Fitting a nanobody to a NUDIX domain protein

How does a binder cover oily and charged groups that lie side by side? This site, on a NUDIX domain-containing protein from Bacteroidales, mixes hydrophobic strand residues with acidic helix residues and exposed backbone. Burying the oily parts releases water, but any polar group buried with them needs a new partner.

The target sequence is: MEPLVVKICEGWLQSGEHRLVAIMARYRGGWIWVMNRNRSTWELPGGHIETGEEPDETASRELFEETGALDFSMVPLFDYTIQQGSARSDCRMFYAAVTKLGALPQSEIQKIGMFDSPPDELTYEGVQLQLFEAALGYVSES

The starting nanobody is: QVQLVESGGGLVQAGGSLRLSCAASGSITSDDAMGWYRQAPGKQRELVAAIGVEVRPNYADSVKGRFTLSRDNAKNTVYLQMNSLKPEDTAVYYCNVLTKNPYWGQGTQVTVSS

Structure prediction before any mutation:
């Protein structure tokens, strides 16, 4: 398998080309991570942009669907690319401040977890850590 | 329901300044993140600037150093100070709030003549 390579972009990528979103979500001082039903590893909430969606709409939808977040506000942080062999995806990272968390909806997610720092078993560890560290650079110290 | 009202657009010569306002009303809290987008004729809408409570303001590269976001939480309003305007900044400017149900304003026209 060819490795996943992530590159954090200095500017915004061209509108209309984004395929994926990812969300660094804060709830009660901790970070929300999700575990896919088919995996035993943690990843950031996120997913594919559906036909007719802007990245903002996708991020709001995916956060609710994957975590059960009911009240939150979001802001885009940066764009990044993921490359694996010849395949490339343009992506947008969001920060979310979650104030109300409901029941986990039925989805591809078996459970969520709250962590002060990234958990040990990460899906595509190098990619997830790089994204998380870059996103932290945008968040003010409390 | 939340309403977003943009104001402050207009016609200005290159090199000039404008200040856009986005006033929110309804059940929006002072902690909500707010963003500015713009759409020029024949172009797709692009992100200009965004601000969150815990996130320092960020900007598109094309406007860094010229545009400044600020927030007045007492008035539930976000401002976009636009300095050193260029003809390329001509667009309809929209503000939004990204919550579970995203909200958009109606837009305000900014026209920069050479």
């Amino acid at each position: 398998m060819e490795p996943l390579v992530v590159k954090i972009c200095e500017g915004w990528l061209q509108s209309g080309e984004h395929r994926l979103v990812a969300i660094m979500a804060r709830y009660r001082g901790g970070w929300i991570w999700v575990m896919n039903r088919n995996r035993s590893t943690w990843e950031l909430p996120g997913g594919h942009i559906e036909t007719g969606e802007e990245p903002d709409e996708t991020a709001s939808r995916e956060l609710f669907e994957e975590t059960g977040a009911l009240d939150f506000s979001m802001v885009p942080l940066f764009d990044y690319t993921i490359q694996q062999g010849s395949a490339r995806s343009d992506c947008r990272m969001f920060y979310a401040a979650v104030t109300k968390l409901g029941a986990l909806p039925q989805s591809e997610i078996q459970k969520i977890g709250m962590f002060d720092s990234p958990p040990d078993e990460l899906t595509y560890e190098g990619v997830q850590l790089q994204l998380f560290e870059a996103a932290l650079g945008y968040v003010s110290e409390s | 329901q939340v309403q977003l009202v943009e104001s402050g657009g207009g016609l200005v010569q290159a090199g000039g300044s404008l200040r856009l306002s986005c006033a929110a009303s309804g059940s929006i809290t002072s902690d909500d993140a707010m963003g500015w987008y713009r759409q020029a004729p024949g172009k797709q809408r692009e992100l200009v600037a965004a601000i969150g409570v815990e996130v320092r303001p960020n900007y598109a590269d094309s406007v860094k150093g010229r545009f400044t976001l600020s927030r007045d939480n007492a008035k539930n309003t976000v401002y976009l100070q636009m300095n050193s305007l260029k003809p390329e900044d001509t667009a309809v400017y929209y503000c939004n709030v990204l919550t579970k149900n995203p909200y958009w304003g109606q837009g305000t026209q900014v026209t920069v003549s050479s």

Numbering runs sequentially along each chain, not by an antibody scheme. All structures and outcomes here come from computational prediction and assessment of the interface, with nothing measured. Each step mutates the incumbent, the best design so far.

What does N101R do in the binder's CDR3? Computed binding goes up, and R101 is carried forward. The asparagine has no consistent contact, and the arginine only grazes target S60, though binder K100 gains a salt bridge to target D71. A positive charge may suit this acidic neighbourhood.

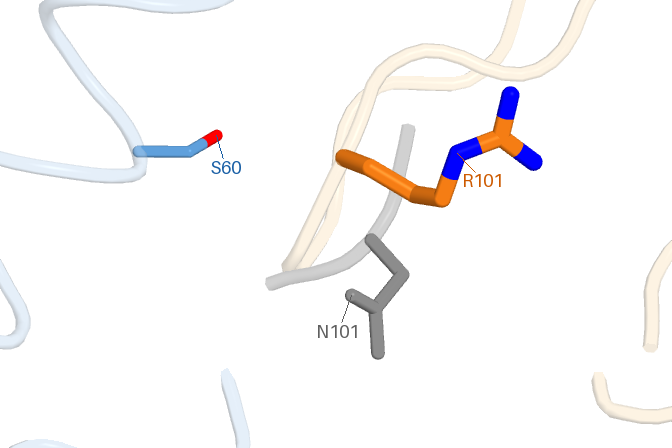
N101R beside target S60, with the old side chain in gray, the new one in orange and the target in blue. Each close-up shows one of several predicted models, with close polar atoms joined by dashes; a bond that most other predictions lack is treated as absent in the text.

How do V55E and Y59F fare in CDR2? The variant is a far poorer predicted binder, and the model cannot place it reliably. Binder V55 rests against target V75, L77 and Y95, while Y59 only skims target W12. Burying a charge among those hydrophobic residues is probably costly, though neither mutation is tested alone.

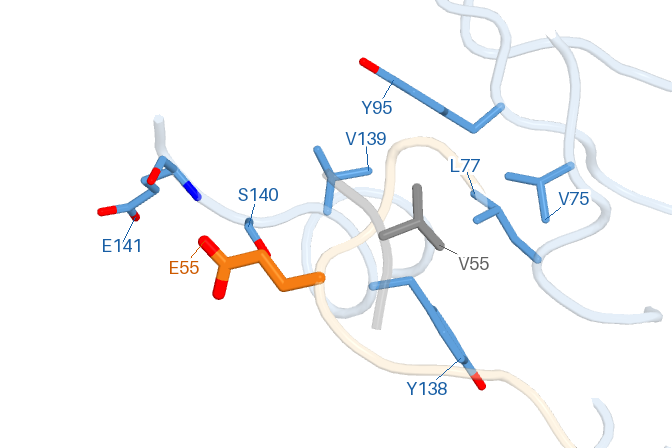
V55E, laid onto the earlier design's pose, with target V75, L77, Y95 and Y138.

What about D32S, G52M and K100R together? This is expected to be a stronger binder, and it becomes the incumbent. Binder G52 has no lasting contact, whereas methionine spreads across target S73, V75, Y95 and A97. S32 loosens its contact with target S73, and R100 lies against target F64 and F72, giving up the D71 salt bridge. The newly covered surface is a plausible source of the gain, but the three share the credit.

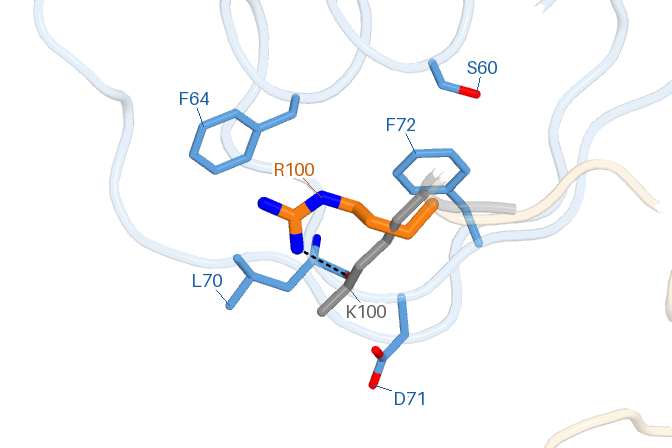
K100R with target F64, L70, D71 and F72.

What happens with L98S in CDR3? Computed binding falls sharply. The leucine sits against target D56, M74 and F94, while serine keeps only the backbone hydrogen bond to M74. It seems too short to replace the lost packing with other interactions.

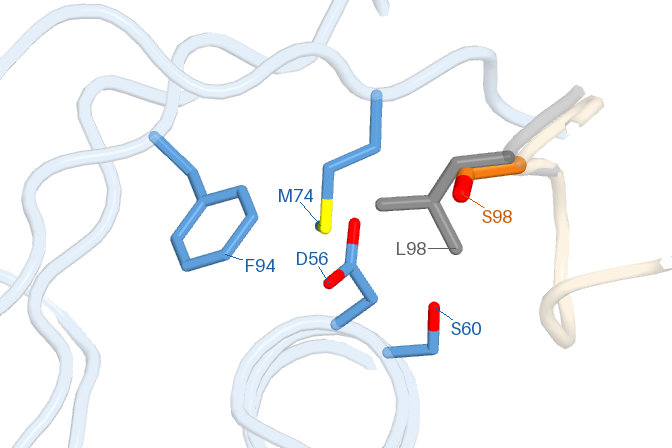
L98S with target D56, S60, M74 and F94.

How does S32Y play out in CDR1? It is predicted to be harmful. Serine and tyrosine both just brush target S73, so the ring adds no useful contact. Elsewhere, binder R45 loses a salt bridge to target E54, but the local contacts do not explain why.

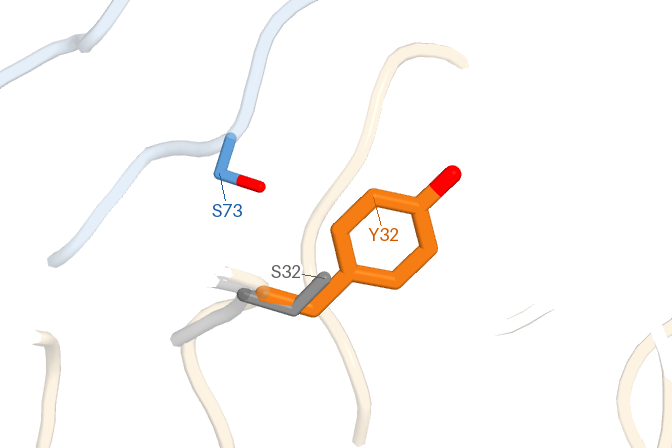
S32Y beside target S73.

What follows from V55A with Y59Q? The variant is expected to be a much weaker binder. Q59 gains a backbone hydrogen bond to target W12, but alanine only skims target V75 and Y95, where valine fits closely. This suggests that binder position 55 needs some hydrophobic bulk, although the glutamine may contribute to the loss.

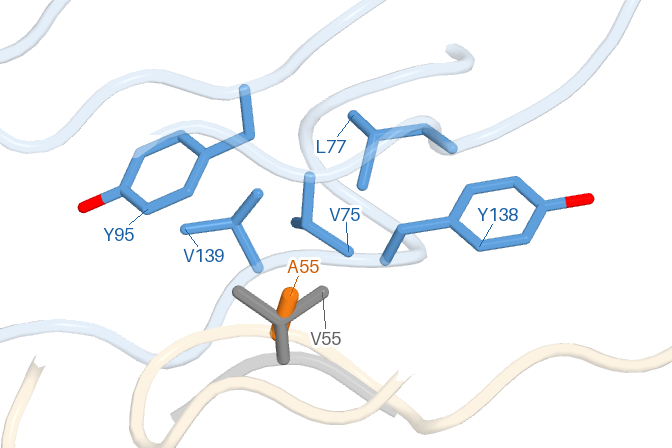
V55A with target V75, L77, Y95, Y138 and V139.

What is the effect of I51Y, E54A and R101D? Computed binding drops steeply, and the pose becomes uncertain. Binder E54 normally forms a salt bridge with target R26, which alanine cannot do. Aspartate reverses the charge at 101, and tyrosine enlarges a residue that has only a light contact with target V75. Any of these could be responsible.

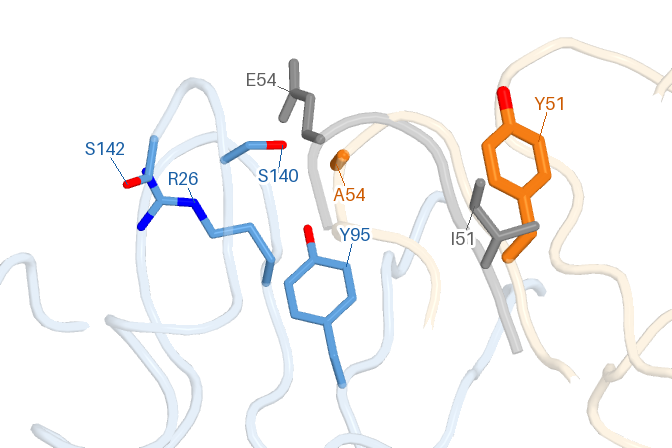
E54A and I51Y with target R26, Y95, S140 and S142.

How do M52L and R100K compare with the incumbent? They give a far poorer predicted binder. Leucine keeps target V75 and Y95 but loses S73 and A97, and lysine keeps target F72 but loses F64. Methionine's longer, unbranched chain may follow this surface better, though the pair cannot be separated.

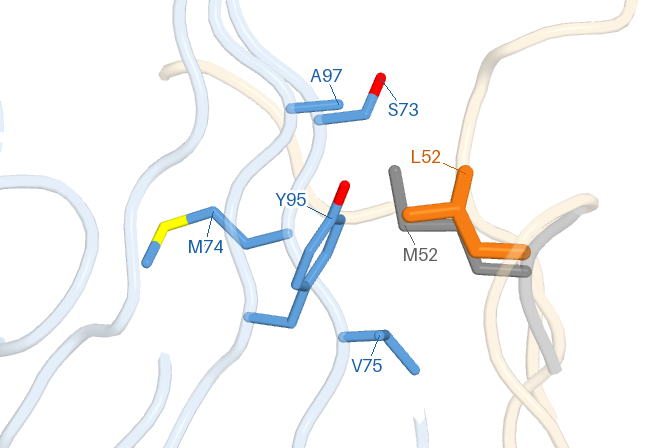
M52L with target S73, M74, V75, Y95 and A97.

What does L98M bring? Computed binding goes down. The backbone bond to target M74 survives, but the side chain leaves target D56 and F94 for V75 and P76, and binder T99 loses its bond to target S60. Where this side chain points seems to matter more than simply being hydrophobic.

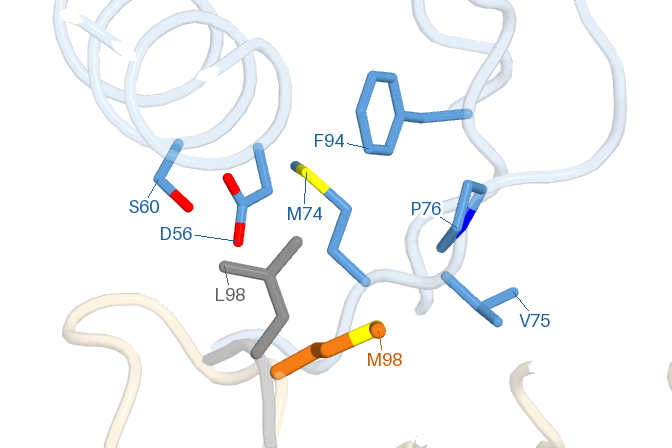
L98M with target D56, M74, V75, P76 and F94.

Where do E54F, L98R and R100K lead? Computed binding is about unchanged, so the incumbent stays. Binder F54 gives up the salt bridge to target R26 but keeps its backbone bonds to S140. R98 pairs with target D56 and hydrogen-bonds to S60, while K100 pairs with target D71. Gains may be offsetting losses.

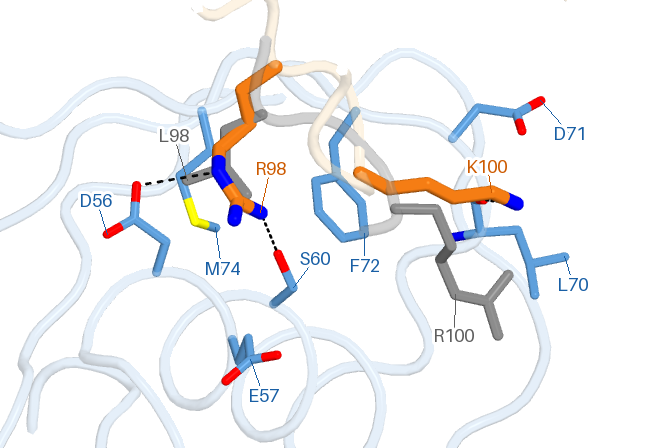
L98R and R100K with target D56, S60, D71, F72 and M74.

What comes of N58R with L98N? The pair is predicted to be helpful and is carried forward. In CDR2, R58 adds packing against target L77 while staying against W12 and Y138. N98 gives up target F94 but hydrogen-bonds to D56 and S60, and its backbone bonds to S73 as well as M74. Asparagine appears to reach polar partners that serine misses, though R58 may account for some or all of the gain.

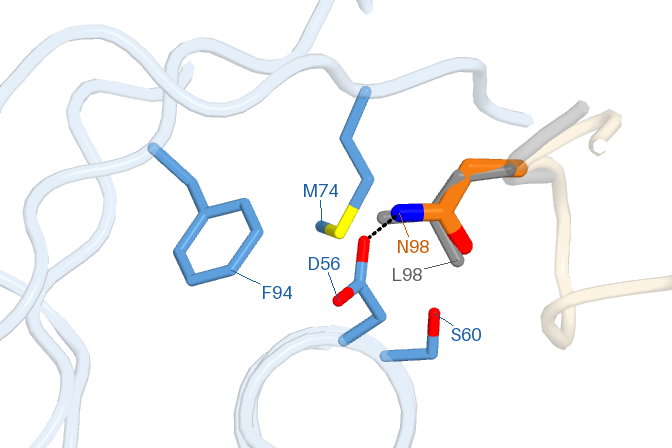
L98N with target D56, S60, M74 and F94.

What if M52A is combined with N98L? A much weaker binder is expected. Of the broad target patch under methionine, alanine keeps only V75. Leucine regains target F94 but drops the hydrogen bonds to D56 and S60. Since L98 serves well in earlier incumbents, the shortened residue 52 is the likelier main cause.

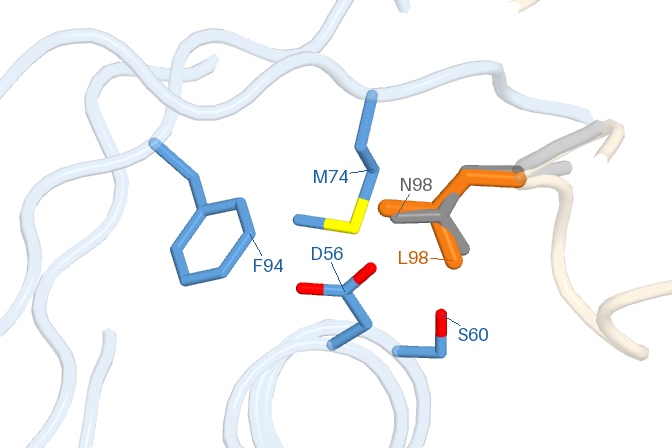
N98L with target D56, S60, M74 and F94.

How do A50L, R56I and R100N fare? Together they are predicted to be harmless, but they do not displace the incumbent. Binder L50 settles against target V75 and P76. I56 loses the hydrogen bond to target G137 yet keeps the backbone bond to Y138, and N100 trades target L70 for F72. The preserved backbone pairing may explain the tolerance at 56.

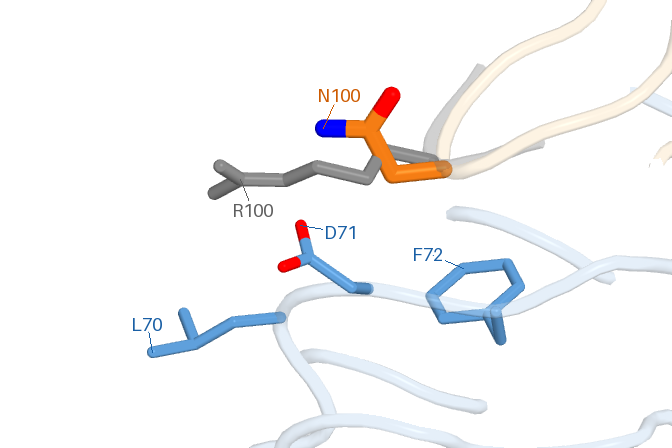
R100N with target L70, D71 and F72.

What happens when M52G, R100K and R101N restore three starting residues? The result is a poorer predicted binder. Glycine retains only a faint contact with target V75, and N101 loses the light touch on target S60, while K100 still lies against target L70 and adds F64 and F72. The loss therefore probably comes from 52 and 101.

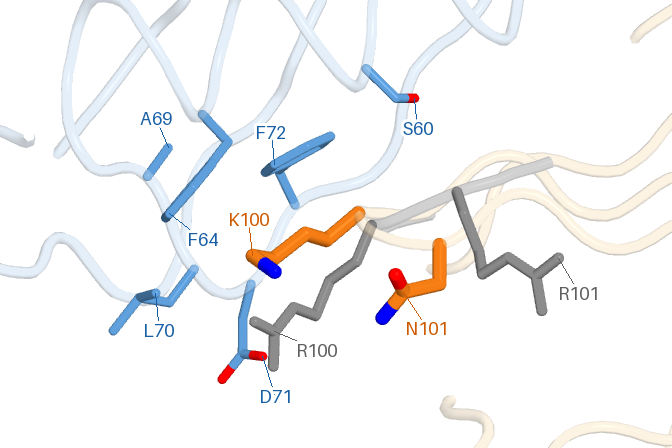
R100K and R101N with target S60, F64, L70 and F72.

What do S32D and A33V do in CDR1? Computed binding falls a long way. D32 hydrogen-bonds to target S73, and V33 contacts target S73, M74 and V75. However, the backbone bond from binder 33 to S73 disappears, as does that from N98 to target M74. The bulkier valine may push the backbones apart, though it is not tested alone.

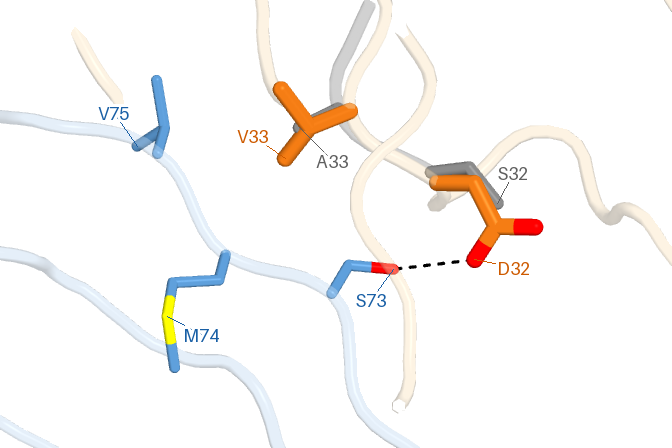
A33V and S32D with target S73, M74 and V75.

What does R101L change? It is predicted to be harmful. Leucine makes no lasting contact where arginine grazes target S60, and binder P102 loses its contact with target D56. As both neutral residues tried here trail arginine, attraction to the acidic helix is a reasonable inference, even without a salt bridge.

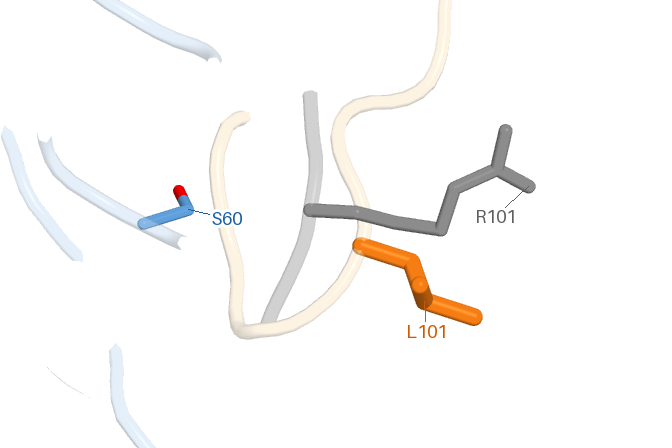
R101L beside target S60.

And R100L, one position along? Computed binding holds roughly steady, and the incumbent remains. Leucine gives up arginine's hydrogen bond to the backbone of target L70 but nestles against F64, L70 and F72. Nonpolar contact seems able to stand in for that bond.

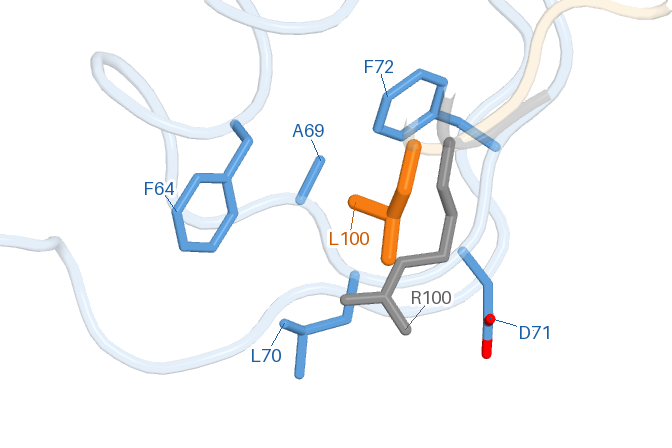
R100L with target F64, L70 and F72.

What about Y59F with R100I? The pair is predicted to be harmless, with no gain to carry forward. F59 keeps the backbone bond to target W12, which needs no hydroxyl, and I100 rests against target L70 and F72. This tolerance of Y59F points to V55E as the trouble in their earlier pairing.

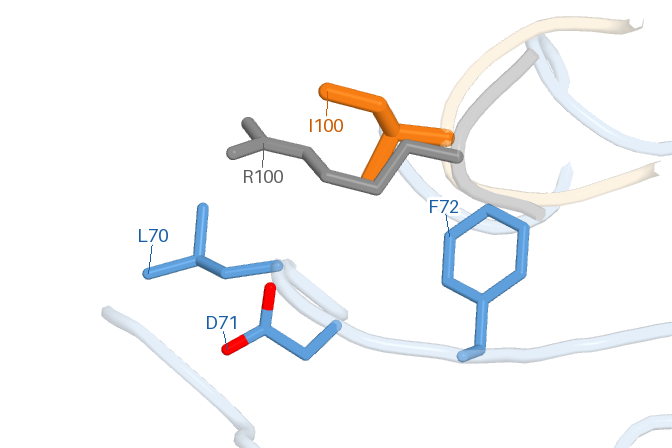
R100I with target L70, D71 and F72.

The best design overall carries D32S, G52M, N58R, L98N, K100R and N101R. It is a far better predicted binder than the start, with a confidently modelled interface.

Its sequence is: QVQLVESGGGLVQAGGSLRLSCAASGSITSDSAMGWYRQAPGKQRELVAAIMVEVRPRYADSVKGRFTLSRDNAKNTVYLQMNSLKPEDTAVYYCNVNTRRPYWGQGTQVTVSS

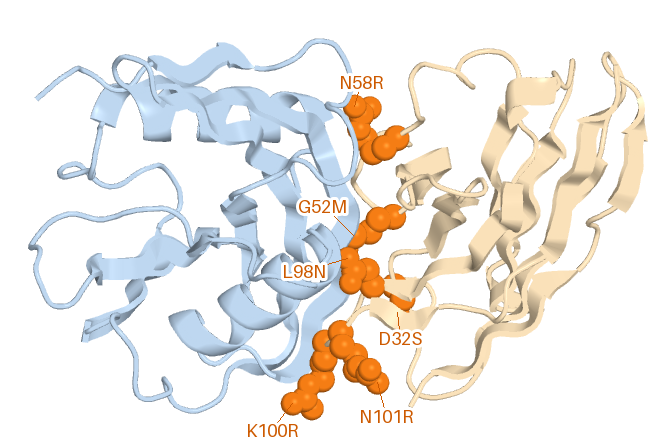
The final complex, with the target in pale blue, the binder in pale orange and the side chains that differ from the start as orange spheres.

So what does this target want? The predictions favor hydrophobic cover over target V75 and Y95, supplied by a long, flexible methionine at binder 52 and a valine at 55. At binder 98 they favor a side chain that engages target D56, either by hydrogen bonding, as asparagine does, or by packing, as leucine does. They also favor arginine at 101 and, in company with N98, arginine at 58 against target W12, L77 and Y138.

Backbone bonds to target S73, M74, Y138 and S140 look worth preserving. Binder E54 pairs with target R26, though it can be replaced when other changes accompany it, and binder 100 accepts charged or hydrophobic side chains. The predictions argue against serine or methionine at 98, tyrosine at 32 and loss of the positive charge at 101. On the less direct evidence of combined mutations, they also discourage shortening 52, shrinking or charging 55, and adding bulk at 33.